The target is an aminoglycoside phosphotransferase domain-containing protein from Paenibacillus.

Target sequence: MYLMISLFDDSIYGWYALDIAIAATHAVWWGSPADDRKSKNEFTKQFLKEFLTGYFKHNDLDTYWVRQIPMFMDYRNICSYFWWLNSWDGDESRLSEFQQTAITQAINLIHNGQMFDGCDIQL

Starting minibinder: MSKEEIEEKLSLIIEAFKAYLKSEGKPIKVKLGDKEINIPAGQLEAFKIEIIATAYVALKLNPSEEEKEKVFEKLKEVFGDSKYIKELEKILKN

The predicted pose of the binder on its target:
């Protein structure tokens, strides 16, 4: 469970942007039609376009915070990796098949200094 | 968000963590810049993970090798040789 010490914590809009990023991150994890980087990045663009269109009907969020959503998604994925590192402790039997796949992908992305699949976009 | 803004946040979060350690895991209010936040009991591992993830983002955005070393030294001083620091070192120093 995350402590939620936000990178941009002094603004309520930072919390809103983080909530949106968490929703988008979960959407990519469970809803992306394909597992490749390009498909996940495109899925995120479409998800956020639709989500923000609906969101802005009743809410306001400064463009600055909208632009931070991909970095917040990347941050959320990193948190999950380190959380799983604590649970995993080198014992693959502690992980679901989903988590094992995610760990393998995460190691490659993190080692190469890349943003996670689905997060390497600009809004 | 600039490298400087993230590094400032990292320093503030580390100071809050030091205060949390002194509380021995009891709930506390800690200062984070101009604001106070309430940290509930049982958040030690979550706190460590958020610091490490924040450090990772900070180092990835605009890293110089000199600044990377300073960040690692600060994290080691706070966390020692924890699995999180070892993993971060392996990933970011390779």
């Amino acid at each position: 469970m995350y402590l939620m010490i936000s990178l941009f914590d002094d603004s309520i809009y930072g919390w809103y942007a983080l909530d949106i990023a968490i929703a988008a991150t979960h959407a990519v994890w469970w809803g992306s039609p394909a597992d490749d980087r390009k498909s996940k990045n495109e899925f995120t663009k479409q998800f956020l376009k639709e989500f923000l269109t609906g969101y802005f009907k009743h809410n306001d969020l400064d463009t600055y915070w909208v632009r931070q959503i991909p970095m917040f998604m990347d941050y959320r994925n990193i948190c999950s990796y380190f959380w799983w590192l604590n649970s995993w402790d080198g014992d693959e039997s502690r992980l679901s098949e989903f988590q094992q796949t995610a760990i393998t992908q995460a190691i490659n992305l993190i080692h190469n200094g890349q943003m996670f699949d689905g997060c390497d976009i600009q809004l | 968000m600039s490298k400087e803004e993230i590094e400032e946040k990292l320093s503030l979060i580390i100071e809050a963590f030091k205060a949390y350690l002194k509380s021995e895991g009891k709930p506390i209010k800690v200062k984070l810049g101009d604001k106070e936040i309430n940290i509930p009991a049982g958040q030690l591992e979550a706190f460590k993970i958020e610091i490490i993830a924040t450090a990772y983002v900070a180092l990835k955005l605009n890293p110089s090798e000199e600044e990377k070393e300073k960040v690692f030294e600060k994290l080691k001083e706070v966390f020692g040789d924890s699995k999180y620091i070892k993993e971060l070192e392996k990933i970011l120093k390779n």

All structures and binding effects described here were predicted by computation, and none is an experimental result.

The first candidate combined K60A and E87Y. The binder's Lys60 had formed a salt bridge with the target's Asp74, while Glu87 hydrogen-bonded to target Tyr81. The predicted loss was large. No reliable binding arrangement emerged, so the cause could have been the missing charge, the added ring or both.

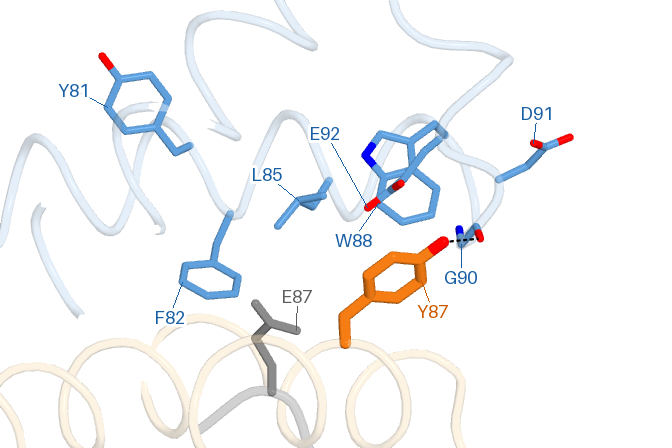
E87Y near target Tyr81, Phe82 and Leu85, with the old side chain gray, the new one orange and target residues blue. The close-ups each come from a single predicted structure, whose polar contacts are dashed; a bond that most other predictions lack is treated as absent in the text.

Next came I52V, V57L and A58L in the binder's second helix. Ile52 had rested on the target's Phe82 and Val57 on its Met71 and Tyr75; Ala58 had no lasting contact. This candidate outperformed the start in silico and became the current lead. Val52 kept its partner, and Leu57 lay against target Phe8 and Tyr75. Elsewhere, binder Glu5 gained a hydrogen bond to Tyr64, and binder Lys83 a salt bridge to Asp89. The helix may have seated better, though no single mutation could be credited.

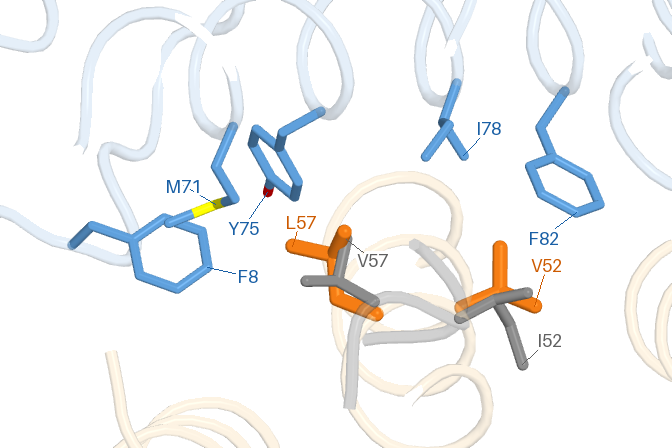
V57L and I52V beside target Phe8, Met71, Tyr75 and Phe82.

E50I, K83E and Y84F altered polar contacts. Binder Glu50 had hydrogen-bonded to the target's Tyr75, Lys83 and Tyr84 to its Asn86, and Lys83 had also paired with Asp89. The result was a predicted loss. Ile50 touched target Leu3, Met4 and Leu7, but Glu83 and Phe84 disengaged. The new greasy contacts apparently could not replace the polar ones.

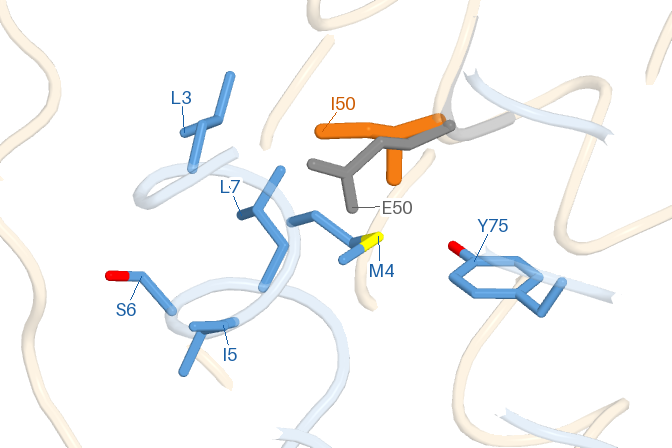
E50I among target Leu3, Met4, Leu7 and Tyr75.

I39Q and E50L changed binder Ile39, which had no persistent partner, and Glu50, which met target Leu3 and Tyr75. Predicted binding was about level with the current lead, which stayed. The binder shifted, placing Leu50 against the target's Leu7, Phe8 and Tyr13, while Gln39 only grazed the surface. New packing may have offset the lost polar contacts.

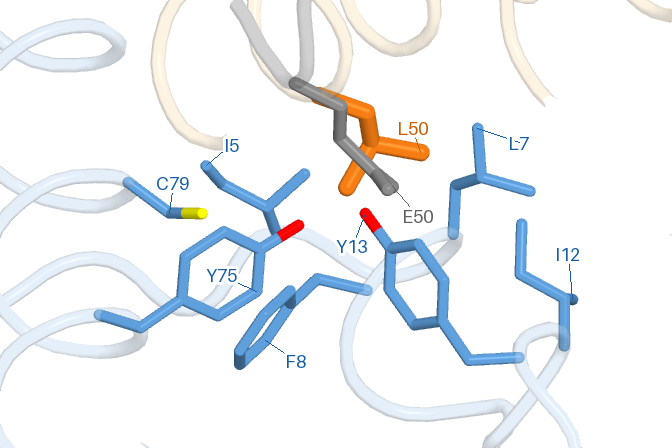
E50L with target Leu7, Phe8, Tyr13 and Tyr75.

Another candidate paired E50I with E87F, replacing the binder glutamates that hydrogen-bonded to target Tyr75 and Tyr81. It underperformed in silico. Ile50 retained a backbone hydrogen bond involving Tyr75, and Phe87 packed against the target's Phe82, Leu85, Ile103 and Ile107 but left Tyr81. The glutamates' polar tips may have been worth more than this hydrophobic contact.

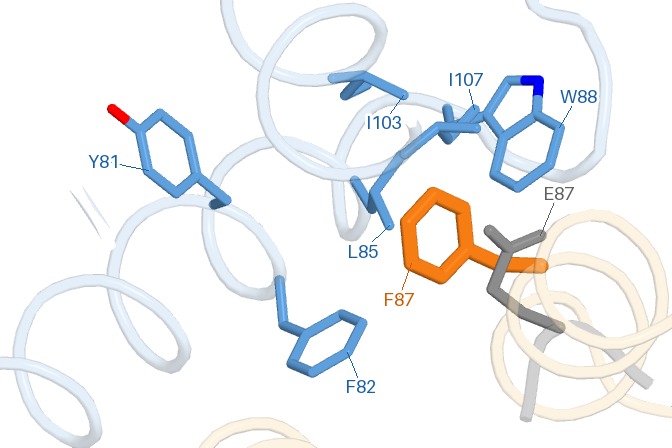
E87F near target Tyr81, Phe82, Leu85, Ile103 and Ile107.

E5S, A53F and I91Q were tried together. Binder Glu5 had hydrogen-bonded to the target's Tyr64, while Ala53 touched its Tyr75 and Ile91 its Ile110. A large predicted loss followed, with no dependable model of the complex. A ring in alanine's place could have crowded the interface, but the other mutations were also suspects.

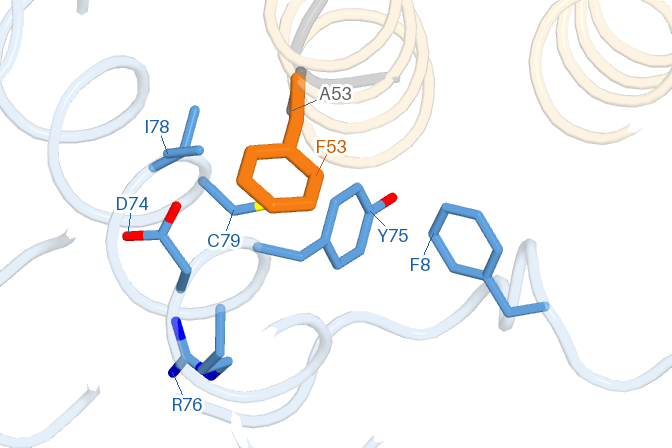
A53F laid onto the earlier design's pose, near target Tyr75, Ile78 and Cys79.

K35Y and P63L changed a strand and a loop of the binder. Lys35 had hydrogen-bonded to the backbone of target Asp9, and Pro63 had no regular partner. The pair brought a predicted gain and became the current lead. Tyr35 spread across the target's Leu7, Phe8, Asp9 and Ser11, while Leu63 stayed clear. A broad ring covering this loop was the likelier explanation, although it was never tested alone.

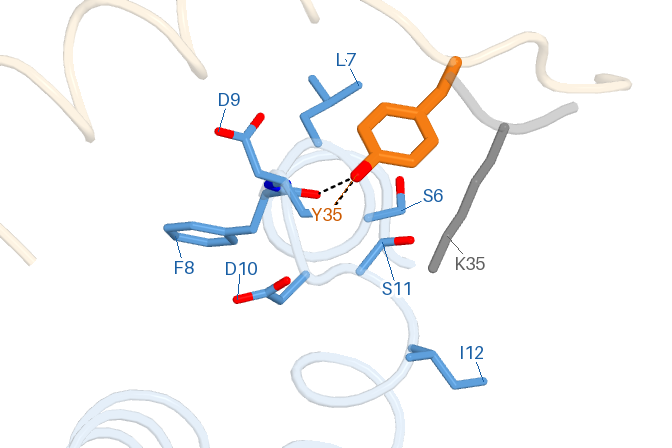
K35Y along the target loop containing Leu7, Phe8, Asp9 and Ser11.

I49W and K83S followed. The binder's Ile49 had nestled among target Cys79, Phe82 and Trp83, and Lys83 had engaged Asn86 and Asp89. This candidate underperformed by a wide margin in silico. Trp49 no longer touched Cys79, Ser83 lost its partners, and binder Tyr56 let go of Asp74. Tryptophan may have been too bulky, compounding the missing salt bridge.

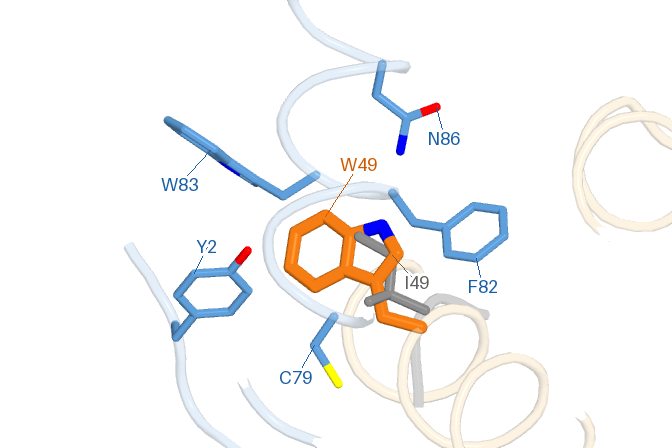
I49W beside target Cys79, Phe82 and Trp83.

Y56V and L57Y moved a tyrosine one step along the binder's helix. Tyr56 had hydrogen-bonded to target Asp74 and covered Ile78 and Ile110, while Leu57 met Met71 and Tyr75. The outcome was a predicted loss. Tyr57 took over the bond to Asp74 and Val56 kept both isoleucines, but the binder's Met1 lost the target's Gln68 and Met71. Relocating the ring perhaps disturbed neighboring contacts.

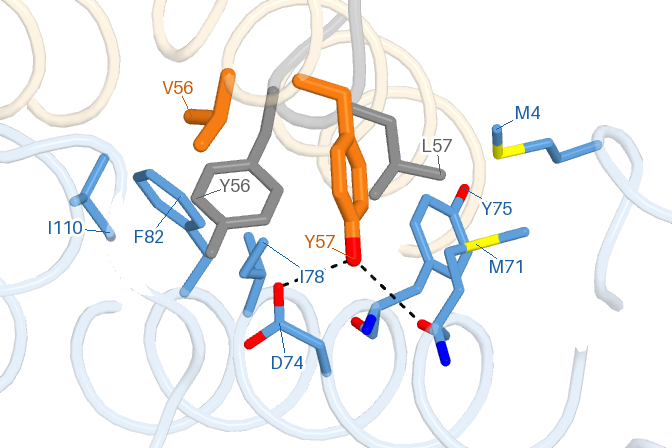
L57Y and Y56V near target Met71, Asp74, Tyr75, Ile78 and Ile110.

Q43E and V52Y altered binder Gln43, which touched the target's Met1, and Val52, which touched its Phe82. The candidate underperformed the current lead in silico. Both new residues kept those partners, while binder Glu87 lost contact with Phe82. The contacts did little to explain the result.

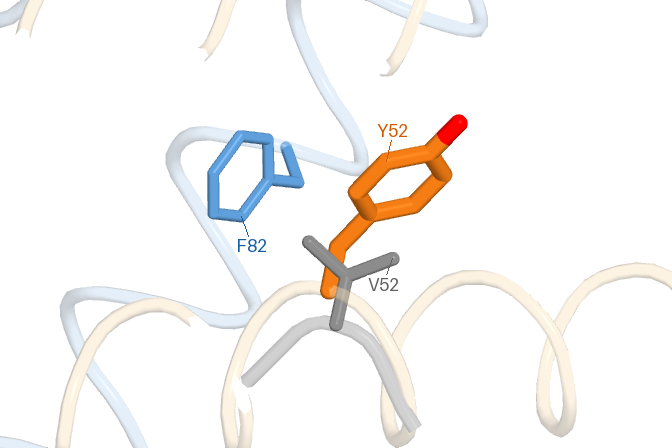
V52Y next to target Phe82.

V52I and L57V restored two starting residues, alongside K83E. Binder Val52 had met target Phe82, Leu57 had met Met71 and Tyr75, and Lys83 had bonded to Asn86 and Asp89. The predicted loss was large. The restored residues kept the same partners, but Glu83 disengaged and binder Tyr56 lost its hydrogen bond to Asp74. Repulsion between Glu83 and the target's Asp89 plausibly contributed.

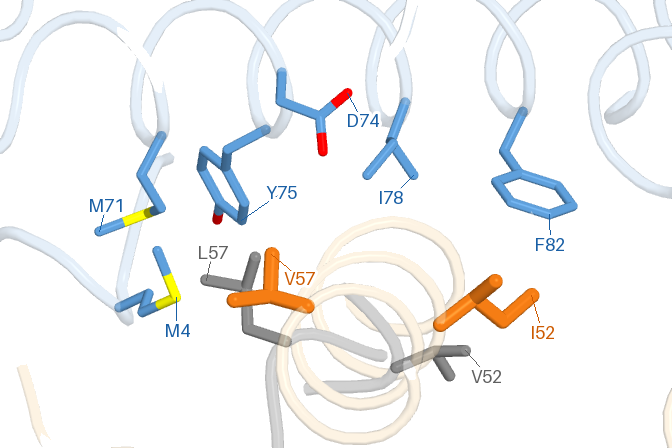
L57V and V52I with target Met71, Tyr75 and Phe82.

I91M and K93R lay near the binder's C-terminus, where Ile91 packed against target Tyr81, Ile107 and Ile110, and Lys93 brushed His111. Predicted binding was essentially unchanged, and the current lead stood. Met91 left Ile107 but reached the target's Ile78 and Phe82, with a backbone hydrogen bond to His111; Arg93 remained peripheral. This patch seemed to accept either hydrophobic shape.

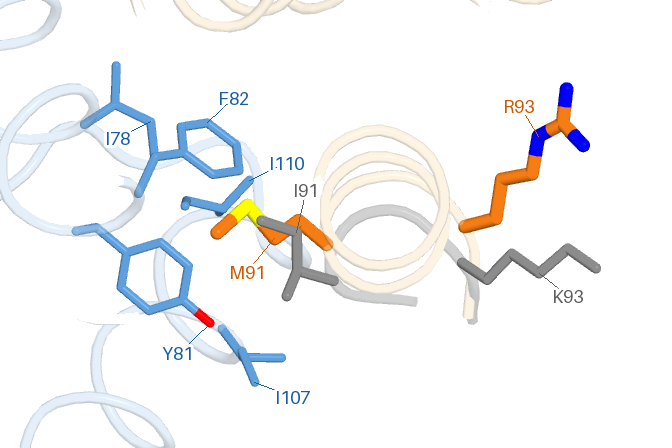
I91M and K93R with target Ile78, Tyr81, Phe82, Ile107 and Ile110.

A46H and T54E enlarged two small binder residues. Ala46 had sat against the target's Trp83, and Thr54 had only skimmed its Met4 and Tyr75. The pair underperformed heavily in silico. His46 stayed on Trp83 and Glu54 hydrogen-bonded to the Met4 backbone, but binder Lys9 lost its bond to Leu7 and Tyr56 left Asp74. The added bulk may have pushed established partners apart.

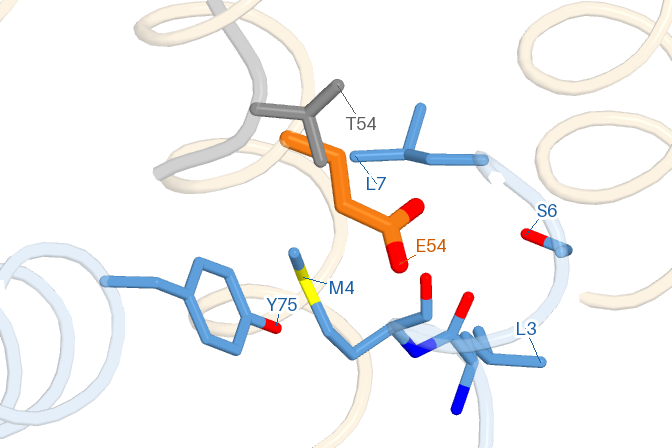
T54E near target Leu3, Met4 and Tyr75.

A53P and Y56F changed binder Ala53, which faced target Tyr75, and Tyr56, the hydrogen-bond partner of target Asp74. A large predicted loss resulted, and the binder could not be placed reliably. Proline tends to disrupt helices and phenylalanine lacks tyrosine's hydroxyl, so either could have mattered.

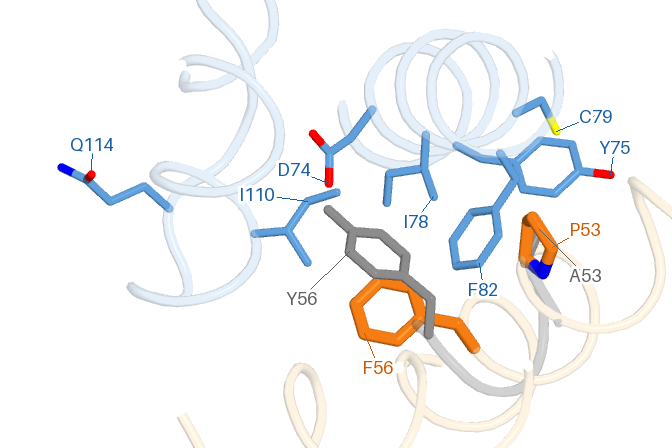
A53P and Y56F with target Asp74, Tyr75, Ile78 and Ile110.

L32Q and Y56N replaced the binder's Leu32, in faint contact with target Leu7, and Tyr56, which spanned Asp74, Ile78 and Ile110. This candidate underperformed in silico. Gln32 made no lasting contact, and Asn56 retained only Ile78. Asparagine was probably too short to supply both the hydrogen bond and the packing.

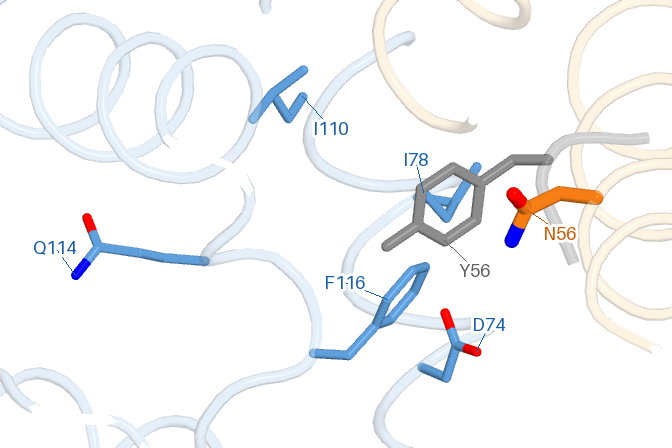
Y56N near target Asp74, Ile78 and Ile110.

S23A and I85T changed binder residues in the first and fourth helices, neither of which consistently touched the target. They produced a predicted gain and were carried forward into the current lead. The new residues made no steady contact either, so the interface offered no explanation. Alanine's preference for helices might have helped the fold.

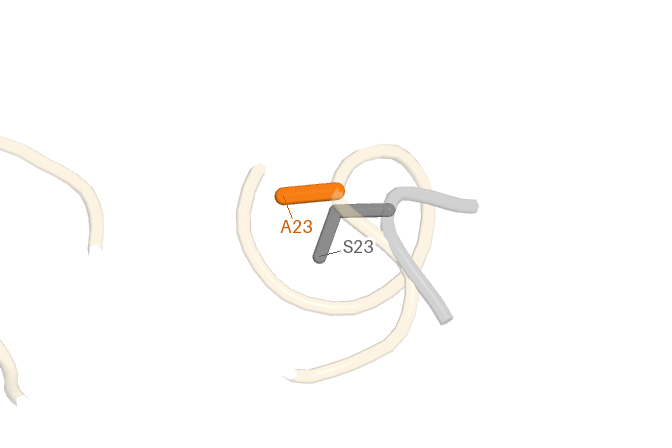
S23A, with no target residue close enough to be drawn.

I49M and E50R came next. Binder Ile49 had packed against the target's Cys79, Phe82 and Trp83, while Glu50 hydrogen-bonded to its Tyr75 and Leu3 backbone. The candidate underperformed sharply in silico. Met49 lost Cys79, as tryptophan had, and Arg50 traded glutamate's partners for target Ile5. Poorer shape fit and the charge reversal were both plausible causes.

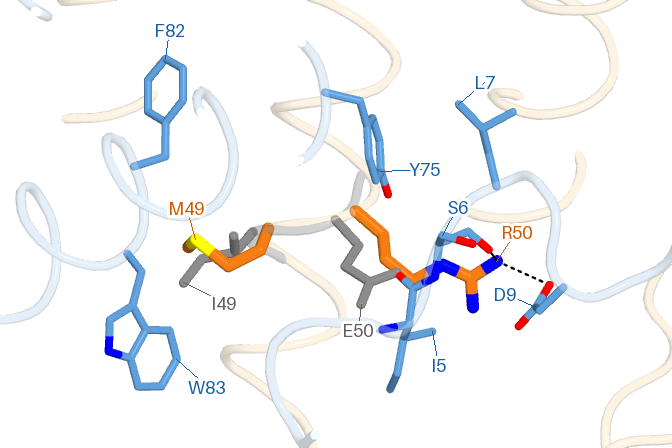
E50R and I49M with target Ile5, Tyr75, Phe82 and Trp83.

V52I and A53L enlarged the binder residues touching target Phe82 and Tyr75, respectively. The predicted loss was large. Ile52 stayed on Phe82, but Leu53 met the target's Ile78, Cys79 and Phe82 as the binder shifted, and binder Met1 and Glu5 lost their hydrogen bonds. Since the starting design had accommodated Ile52, crowding at position 53 seemed the likelier cause.

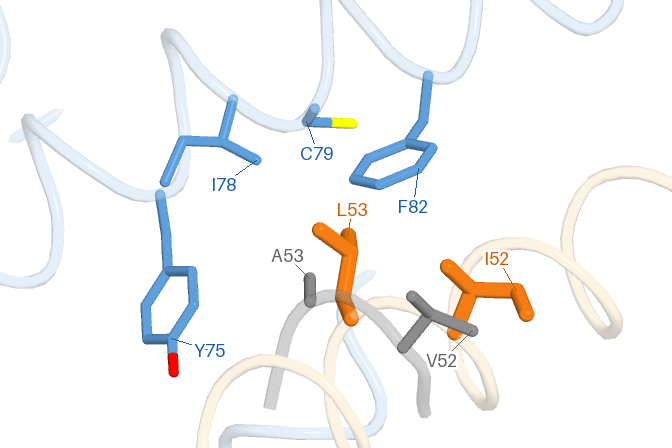
A53L and V52I beside target Tyr75, Ile78, Cys79 and Phe82.

The best design overall carried S23A, K35Y, I52V, V57L, A58L, P63L and I85T. It far outperformed the start in silico, with a confidently modelled interface.

Final sequence: MSKEEIEEKLSLIIEAFKAYLKAEGKPIKVKLGDYEINIPAGQLEAFKIEIVATAYLLLKLNLSEEEKEKVFEKLKEVFGDSKYTKELEKILKN

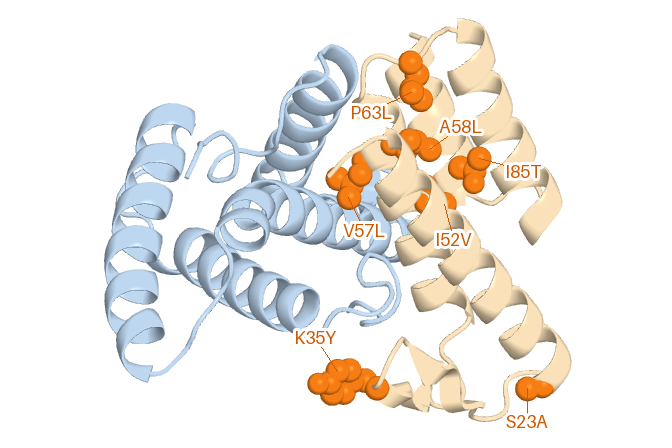
The final complex, with the target pale blue, the binder pale orange and side chains that differ from the start as orange spheres.

For this target, the predictions favored a close-fitting hydrophobic helix: binder Ile49 against the target's Cys79, Phe82 and Trp83, Val52 against its Phe82, and Leu57 against its Met71 and Tyr75, with small alanines at 46 and 53. They also favored tyrosine at 56, joining target Asp74 to the Ile78 and Ile110 patch, and at 35, where the ring ended up against target Ile12 and Trp15. Position 91 accepted isoleucine or methionine.

Around this core, the predictions favored complementary polar pairs: binder Lys60 with target Asp74, Lys83 with Asn86 and Asp89, Tyr84 with Asn86, Glu87 with Tyr81, and Glu50 with Tyr75 and the Leu3 backbone, although Leu50 was tolerated in a shifted pose. They argued against bulk at 46, 49 and 52 to 54, proline within that helix, charge reversals at 50 or 83, and replacing Tyr56 or Glu87. Because every candidate combined mutations, these single-position preferences remained inferences.